This target is the molybdenum cofactor biosynthesis protein MoaE from Nitrososphaerota; MoaE is the large subunit of molybdopterin synthase, which helps build the molybdenum cofactor. The sequence shown may be one domain of it.

Target sequence: MNPKLGYLTSEVIHLSKLIADPQNSAIGGTVIFLGTVRELNSENLKLSQLYYEAYETMAEEIFCDIEAETRRKWNIERLTAIHRIGSVNVGEVSVVIIVSSAHRKEAFDSCKYIIDNVKTRVPIWKMEISEAGKKWLGGTLILPTEK

The binder is an 85-residue miniprotein built mostly from strands. It begins as this sequence.

Starting design: MRIIKVRVRFDPDADRLEILAMDPSLEVLNAQGWVLAFALPDGSRLYVIRRNGRIKAHFETDDGVVALEPLPLGNNEYEITVRVR

The predicted pose of the binder on its target:
Amino acid sequence: MNPKLGYLTSEVIHLSKLIADPQNSAIGGTVIFLGTVRELNSENLKLSQLYYEAYETMAEEIFCDIEAETRRKWNIERLTAIHRIGSVNVGEVSVVIIVSSAHRKEAFDSCKYIIDNVKTRVPIWKMEISEAGKKWLGGTLILPTEK
Amino acid sequence: MRIIKVRVRFDPDADRLEILAMDPSLEVLNAQGWVLAFALPDGSRLYVIRRNGRIKAHFETDDGVVALEPLPLGNNEYEITVRVR
């Protein structure tokens, strides 16, 4: 179990436990985003796993910033954001975002805001694991042209 | 004692950090976006970060995280030096 306020986990995400939340009569809409590991990467290479690594202290800080921003923009009754680190098998959930609000528009808008900002701002990277080997997806160098 | 160096440039037009030169012992974990992440052979990590209008460098070992001071070289270029035992 991650500590309180933790956004990163090395454990399998169990959605059923996350959605068994205490009743809140102010909630009229809940949106859930699940990111799952797909079998084919962008080059149509068959993967068996992704391995996620993060700069964890900074990742936690930025997740916290994203949550605070979201709560300033929308009236949110519930916000859960969890991203896996370590090995994640094909078909498993790598990230879950759950947002509940009084009405559906806020839930949809805020959920999209969270996941888009997680993808662009949180320092998490992944290694693709396949029969062809292991490759850090973000590790392709952009080197200056030599003179 | 071993000294490991990385040279980087911030491209403000592309809003991107670029690696200009790096010690060959480093493995690049991430070079996309605002954080460069490198693995050293001993398992430690070097991060070069563009945040709040500044370039920062953090060196992470089993003992914790140490802030390194990037040396400005001009023209949005910086050199980061890590001392490894």

The target's site mixes three kinds of surface. Helical residues M58, E61, I62, D65, T120 and R121 form one part; strand residues E53, W125 and W136 form another; and loops supply Y55, V122, P123, L137, G138, G139, L141, L143 and P144. So there are exposed aromatic rings, oily patches and several acids. The structures here are predicted, and the verdicts on binding are computed from them, not measured. Each design is compared with the parent, the best design so far, and its swaps are kept only if it is predicted to bind better.

Q: N75 sits in a binder loop and has no steady contact with the target. Is the binder predicted to be a worse binder after N75->G than the parent is?

A: No, it is predicted to bind about the same. G75 has no steady contact either, so the likely reason is simply that this position lies away from the interface.

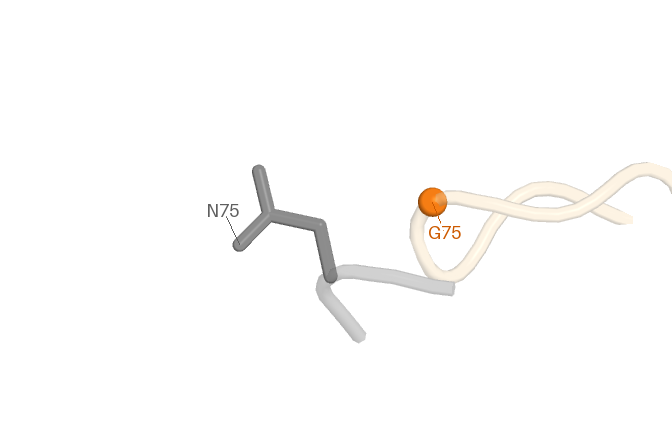
Close-up of N75G, with the old side chain in gray, the new one in orange, and no target residue near enough to be drawn. Here and below, any dashes link polar atoms that lie close in one sampled model; a bond that most other predictions lack is treated as absent in the text.

Q: On binder strand 2, R16 has no steady contact and I19 only grazes L141, L143 and P144 of the target. On strand 3, L29 lies against the target's W125 and W136. True or false: R16->K/I19->L/L29->E is predicted to strengthen binding.

A: False; predicted binding gets much weaker, and the model no longer places the binder reliably. A likely contributor is L29->E, which puts a negative charge where an oily side chain met two aromatic residues, but the three swaps are not separated.

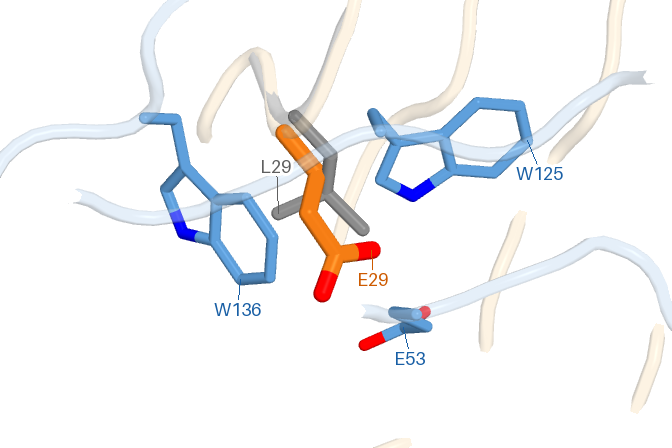
Close-up of L29E, laid onto the parent's pose, with target residues E53, W125 and W136.

Q: N30, on binder strand 3, rests against the target's W125. Claim: the N30->I variant and the parent are predicted to bind the target about equally. True or false?

A: False; the variant is predicted to bind far worse. I30 actually touches more of the target: P123, I124 and W125. Meanwhile E27 loses its H-bond to W136, and A31 its backbone pairing with G138. Perhaps an oily side chain is a poor substitute for a polar one here; extra contact clearly doesn't guarantee a better prediction.

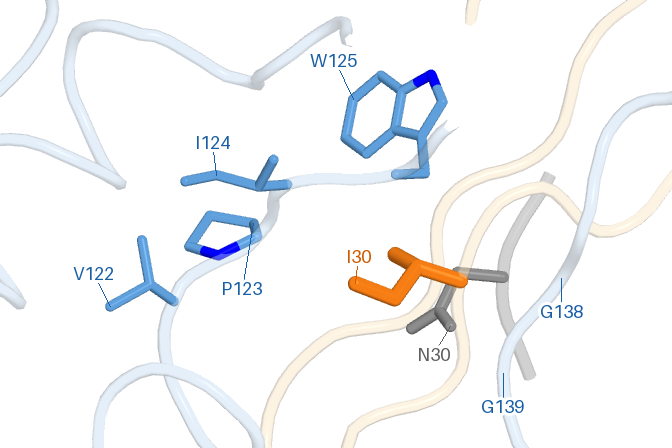
Close-up of N30I, with target residues V122, P123, I124, W125, G138 and G139.

Q: In the parent, E27 H-bonds to the target's W136, V28 sits against G139 and L141, and R45 forms a salt bridge with E53. The first two are on binder strand 3, the last on strand 5. Is the binder predicted to bind better with E27->Y/V28->S/R45->Q?

A: No, much worse, and no dependable placement emerges. Glutamine is uncharged, so it cannot keep the salt bridge to E53. That may contribute, though this trio cannot show which swap does the damage.

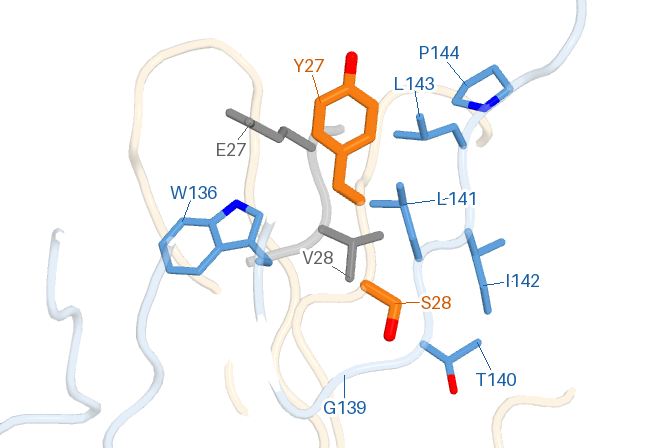
Close-up of V28S and E27Y, with target residues W136, G139, T140, L141, I142, L143 and P144.

Q: Return to N30 and its contact with the target's W125, this time with a smaller oily replacement. State how N30->V is predicted to alter the interaction between the binder and the target.

A: The interaction is predicted to be greatly diminished. V30 still meets W125 and adds G138, but the E27 and A31 H-bonds are lost, as they are with isoleucine. Loss of the polar side chain is a reason that fits both variants.

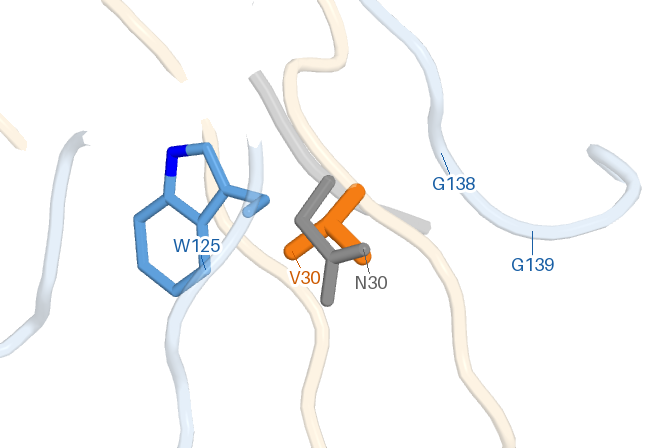
Close-up of N30V, with target residues W125, G138 and G139.

Q: N30 touches W125, A31 pairs backbone to backbone with G138, and R51, on binder strand 5, forms a salt bridge with the target's E61. Is the binder predicted to be a worse binder after N30->D/A31->G/R51->Y than the parent is?

A: No, it is predicted to bind about the same, though the pose shifts. D30 H-bonds to the backbone of G138 and G139, while G31 has only a faint contact with W125. Y51 reaches M58, I62 and D65 and H-bonds to D65 and R121; the binder's K56 now bridges to E61. New contacts may offset the lost ones, but the swaps' separate effects stay hidden.

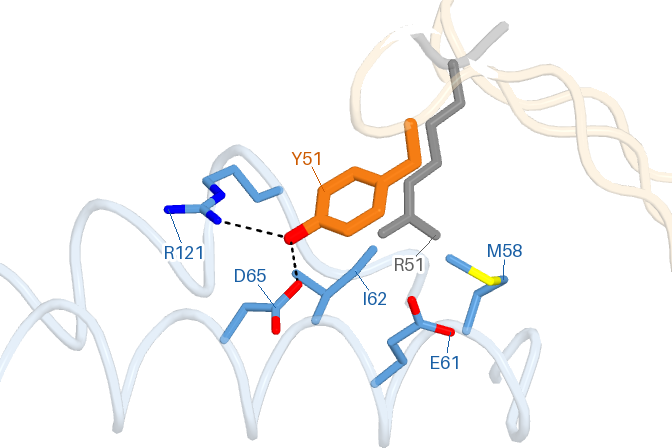
Close-up of R51Y, with target residues M58, E61, I62, D65 and R121.

Q: V28, on binder strand 3, lies against the target's G139 and L141. True or false: trimming it with V28->A is predicted to strengthen binding.

A: False; predicted binding is essentially unchanged. A28 makes only slight contact with W136 and G139, and the E27 H-bond to W136 goes too. The likely reading is that the larger side chain adds little here.

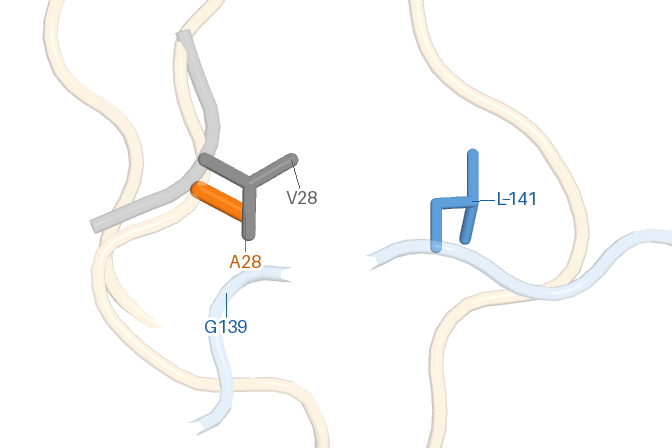
Close-up of V28A, with target residues G139 and L141.

Q: L29, in the middle of binder strand 3, presses against the target's W125 and W136. Claim: the L29->Y variant and the parent are predicted to bind the target about equally. True or false?

A: False; the variant is predicted to bind worse. Yet Y29 keeps both tryptophans and gains an H-bond to E53. Elsewhere, the E27 and A31 H-bonds disappear. The contacts don't settle the matter, but a bulkier, more polar side chain may suit this spot less well than leucine.

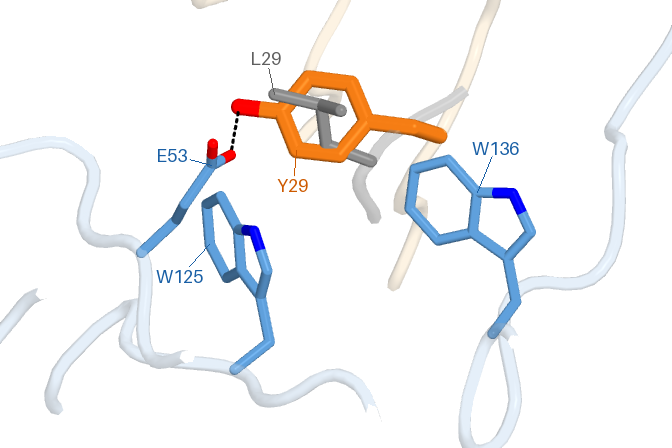
Close-up of L29Y, with target residues E53, W125 and W136.

Q: N30 touches W125; Y47, on strand 5, touches Y55 and W125; H58, on strand 6, both touches and H-bonds to Y55. Is the binder predicted to bind the target better with N30->Q/Y47->W/H58->I?

A: No, much worse. Q30 and W47 keep their partners' contacts, and I58 still touches Y55 but has lost the H-bond, as an oily side chain must. That loss may matter, but no single swap can be blamed.

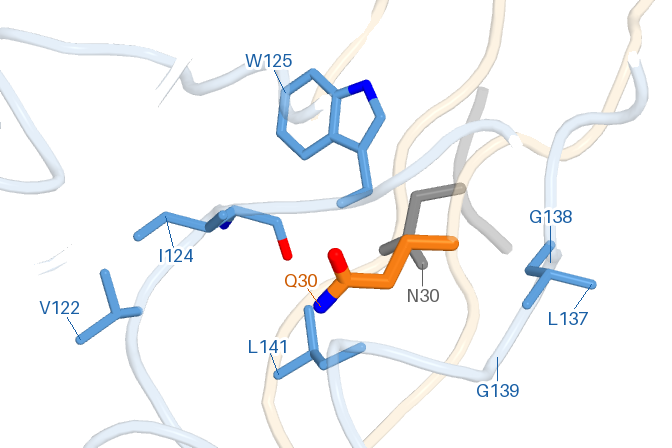
Close-up of N30Q, with target residues V122, I124, W125, L137, G138, G139 and L141.

Q: R45, on binder strand 5, forms a salt bridge with the target's E53. State how R45->V, made alone, is predicted to alter the interaction between the binder and the target.

A: The interaction is predicted to be greatly diminished, with no trustworthy placement of the binder. Valine has no charge to answer E53, which is the likely reason. Here the swap stands alone, so the predicted loss belongs to position 45.

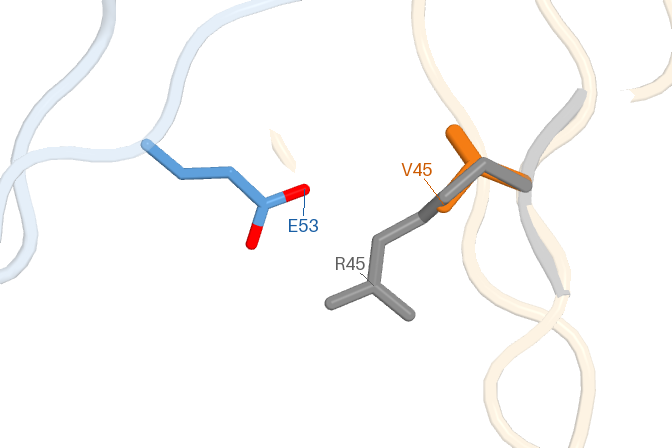
Close-up of R45V, laid onto the parent's pose, with target residue E53.

Q: R51 forms a salt bridge with the target's E61, while N52, in the next loop, and E77, on strand 9, have no steady contact. Is the binder predicted to be a worse binder after R51->Y/N52->R/E77->R than the parent is?

A: No, it is predicted to bind better, and all three swaps carry forward into a new parent. Y51 settles against M58 and I62 and H-bonds to D65, while R52 forms a salt bridge with D65. R77 still has no steady contact. A likely reason is that the new pair offers both an aromatic ring for the oily residues and a positive charge for the acid, although the trio's shares are not separated.

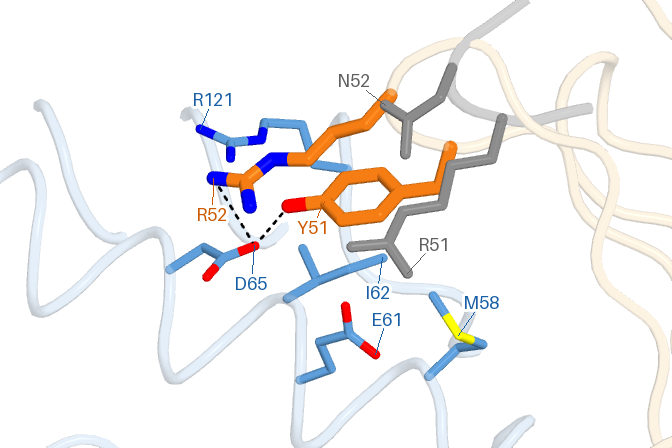
Close-up of R51Y and N52R, with target residues M58, E61, I62, D65 and R121.

Q: In this new parent, I49 on strand 5 touches the target's Y55, M58 and P123. True or false: I49->L is predicted to strengthen binding.

A: False; predicted binding gets weaker. The pose shifts, and L49 has only a light contact with M58. Leucine is about as large and oily as isoleucine but branches differently, so shape is the likelier issue.

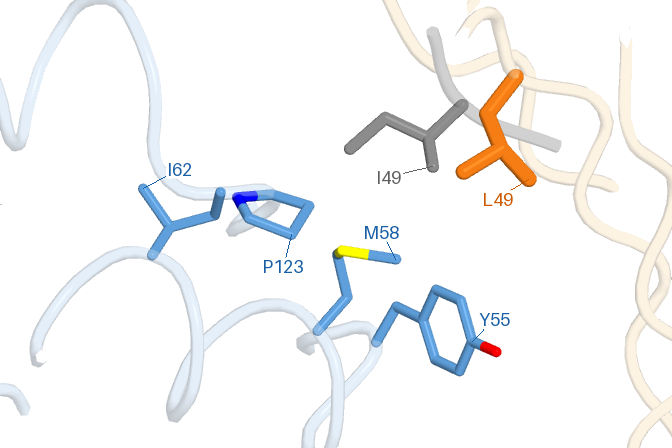
Close-up of I49L, with target residues Y55, M58, I62 and P123.

Q: On binder strand 2, I19 touches P144 and pairs with T145 through the backbone; L20 touches E146 and pairs with T145 and E146 the same way. On strand 4, V35 touches P123. Claim: the I19->H/L20->K/V35->D variant and the parent are predicted to bind about equally. True or false?

A: False; the variant is predicted to bind worse. H19 only skims I142, K20 has no steady contact, and D35 keeps P123. Trading three oily side chains for polar or charged ones may be to blame, but the swaps' shares are unknown.

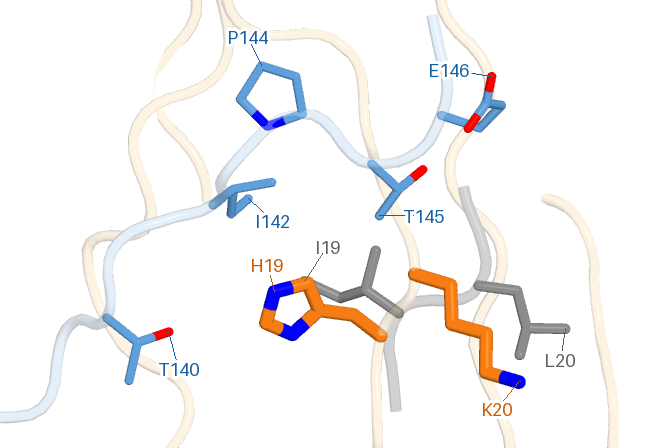
Close-up of I19H and L20K, with target residues T140, I142, P144, T145 and E146.

Q: In the parent, E27 has no steady contact, R45 holds its salt bridge with the target's E53, and E60, on strand 6, just brushes Y55, E56 and T57. Is the binder predicted to bind better with E27->K/R45->W/E60->H?

A: No, much worse, again without a dependable placement. Tryptophan cannot supply the charge that R45 offers E53, a plausible reason in line with R45->V, though the other two swaps may also contribute.

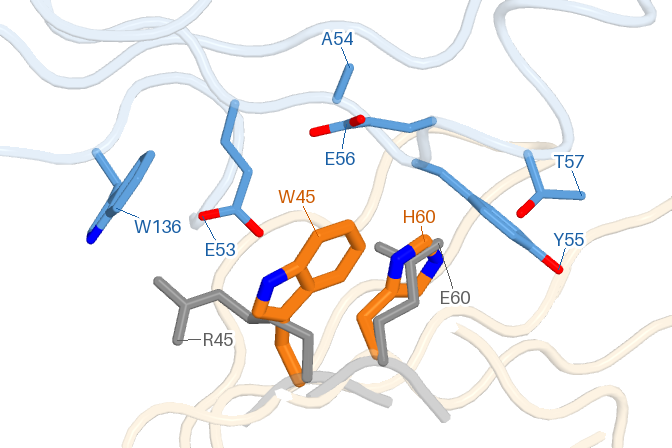
Close-up of R45W and E60H, laid onto the parent's pose, with target residues E53, A54, Y55, E56, T57 and W136.

Q: A31, on binder strand 3, pairs backbone to backbone with the target's G138. State how A31->Y is predicted to alter the interaction between the binder and the target.

A: It is predicted to leave the interaction essentially unaltered. Y31 keeps the pairing and adds contact with I142. The extra contact apparently brings little.

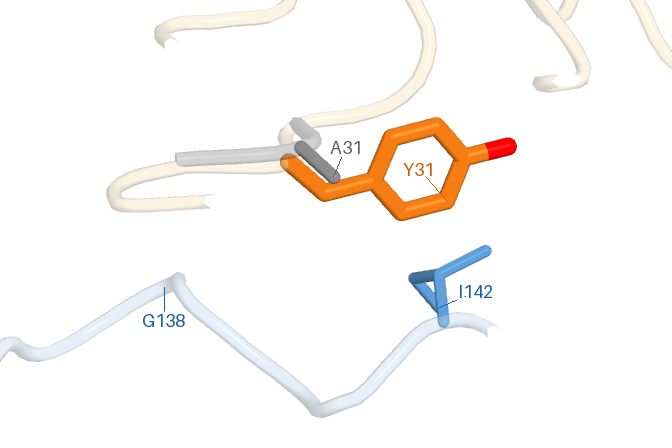
Close-up of A31Y, with target residues G138 and I142.

Q: A21, on strand 2, lightly touches P144, E146 and K147. A31 pairs with G138, and Y47 H-bonds to E53 and to the backbone of A54 while resting against Y55 and W125. Is the binder predicted to be a worse binder after A21->M/A31->E/Y47->F than the parent is?

A: No, it is predicted to bind about the same. M21 and E31 have no steady contact. F47 has no hydroxyl, so its H-bonds go, but its ring stays on Y55 and W125. That retained aromatic contact may help explain the tolerance.

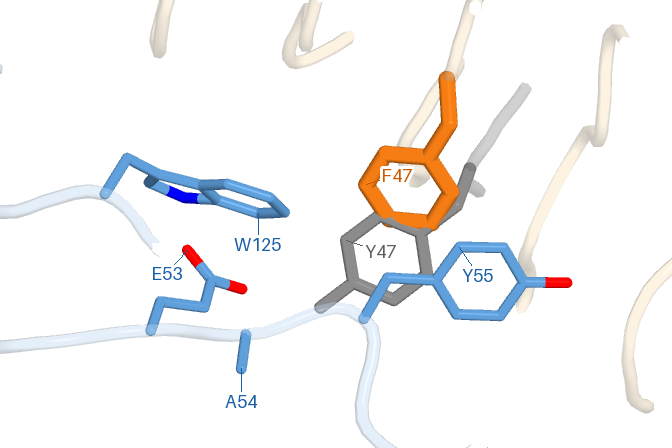
Close-up of Y47F, with target residues E53, A54, Y55 and W125.

Q: A31 is paired through its backbone with the target's G138. True or false: giving it a branched, oily side chain with A31->I is predicted to strengthen binding.

A: False; predicted binding is essentially unchanged. I31 touches I142, oily against oily, but the pairing with G138 is lost. One may offset the other.

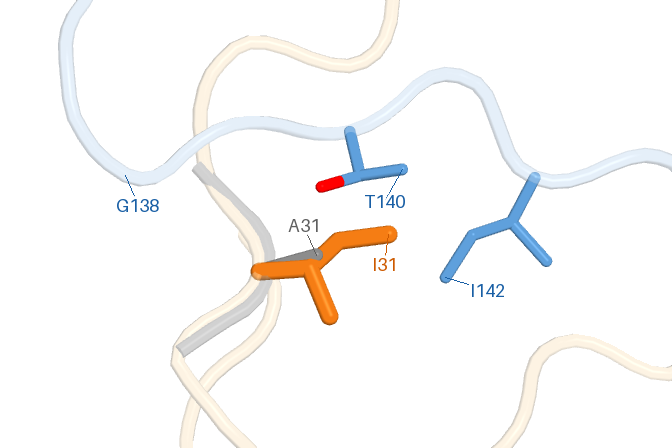
Close-up of A31I, with target residues G138, T140 and I142.

Q: A21 lightly touches P144, E146 and K147; R45 is bridged to E53; V65, on strand 7, grazes T57. Claim: the A21->F/R45->S/V65->I variant and the parent are predicted to bind about equally. True or false?

A: False; the variant is predicted to bind far worse. F21 rests on K147, I65 behaves like V65, and S45 still H-bonds to E53. Serine carries no charge, though, so losing the salt bridge is again a plausible reason, if not an isolated one.

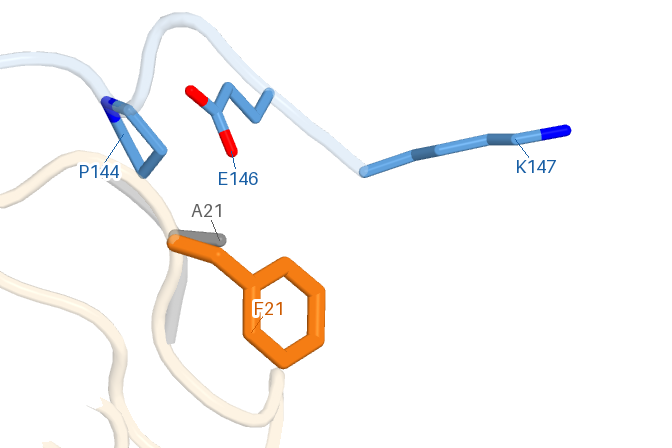
Close-up of A21F, with target residues P144, E146 and K147.

Q: W34, in the loop between binder strands 3 and 4, lies against the target's T120 and R121. Is the binder predicted to bind the target better with W34->H?

A: Yes, better, and the swap carries forward. H34 keeps both neighbors and gains a backbone-to-backbone H-bond with T120. Nearby, L29 and V35 now touch W125, and Y51 H-bonds to E61, while contacts around strand 2 are lost. A smaller, more polar ring may suit this polar patch better than tryptophan.

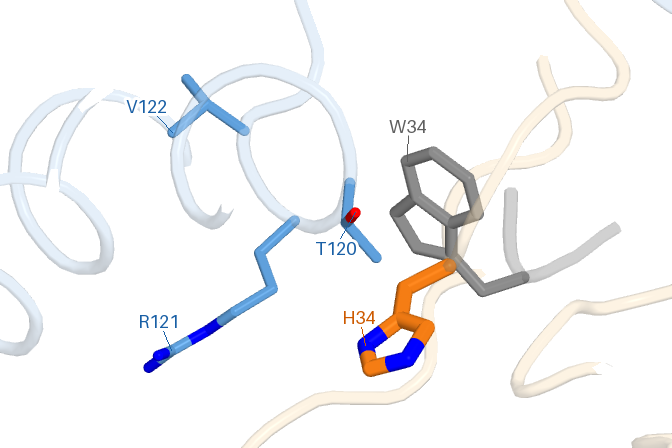
Close-up of W34H, with target residues T120, R121 and V122.

The best design overall is therefore the start with R51->Y/N52->R/E77->R/W34->H, and it is predicted to bind far better than the start.

Final design: MRIIKVRVRFDPDADRLEILAMDPSLEVLNAQGHVLAFALPDGSRLYVIRYRGRIKAHFETDDGVVALEPLPLGNNRYEITVRVR

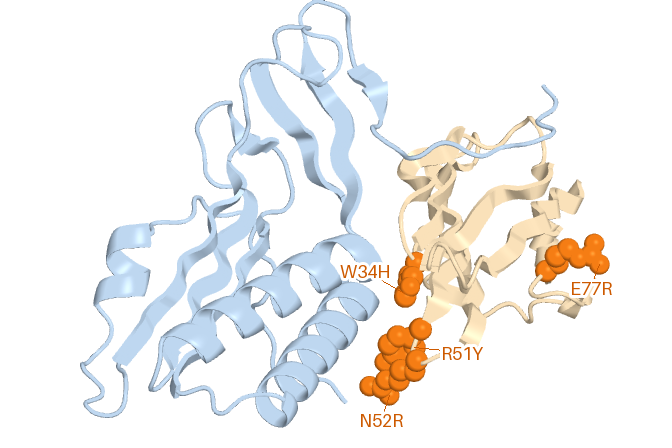
The whole final complex, with the target in pale blue, the binder in pale orange, and the side chains that differ from the start as orange spheres.

What does this target want from a binder? The predictions favor a positive charge at 45 to answer E53: valine alone is far worse, and every other uncharged replacement fails in company. Position 30 favors asparagine. Isoleucine and valine are each far worse, glutamine fails within a trio, and aspartate holds level within another. Position 29 favors leucine against W125 and W136, and 49 favors isoleucine near Y55 and P123.

At 47, an aromatic ring that meets Y55 and W125 looks useful; phenylalanine is tolerated in a trio, while tryptophan appears only in a failing one. Near M58, I62 and the acids E61 and D65, tyrosine at 51 with arginine at 52 is favored, with the credit still shared. At 34, histidine is favored over tryptophan beside T120 and R121.

Positions 28, 31 and 75 look forgiving, so they offer little to gain from the swaps tried. What to avoid, on these predictions, is removing the charge at 45, putting an oily side chain at 30, or judging a swap by how many new contacts it makes. Polar or charged swaps at 19, 20 and 35 also look risky, though they were tried only together.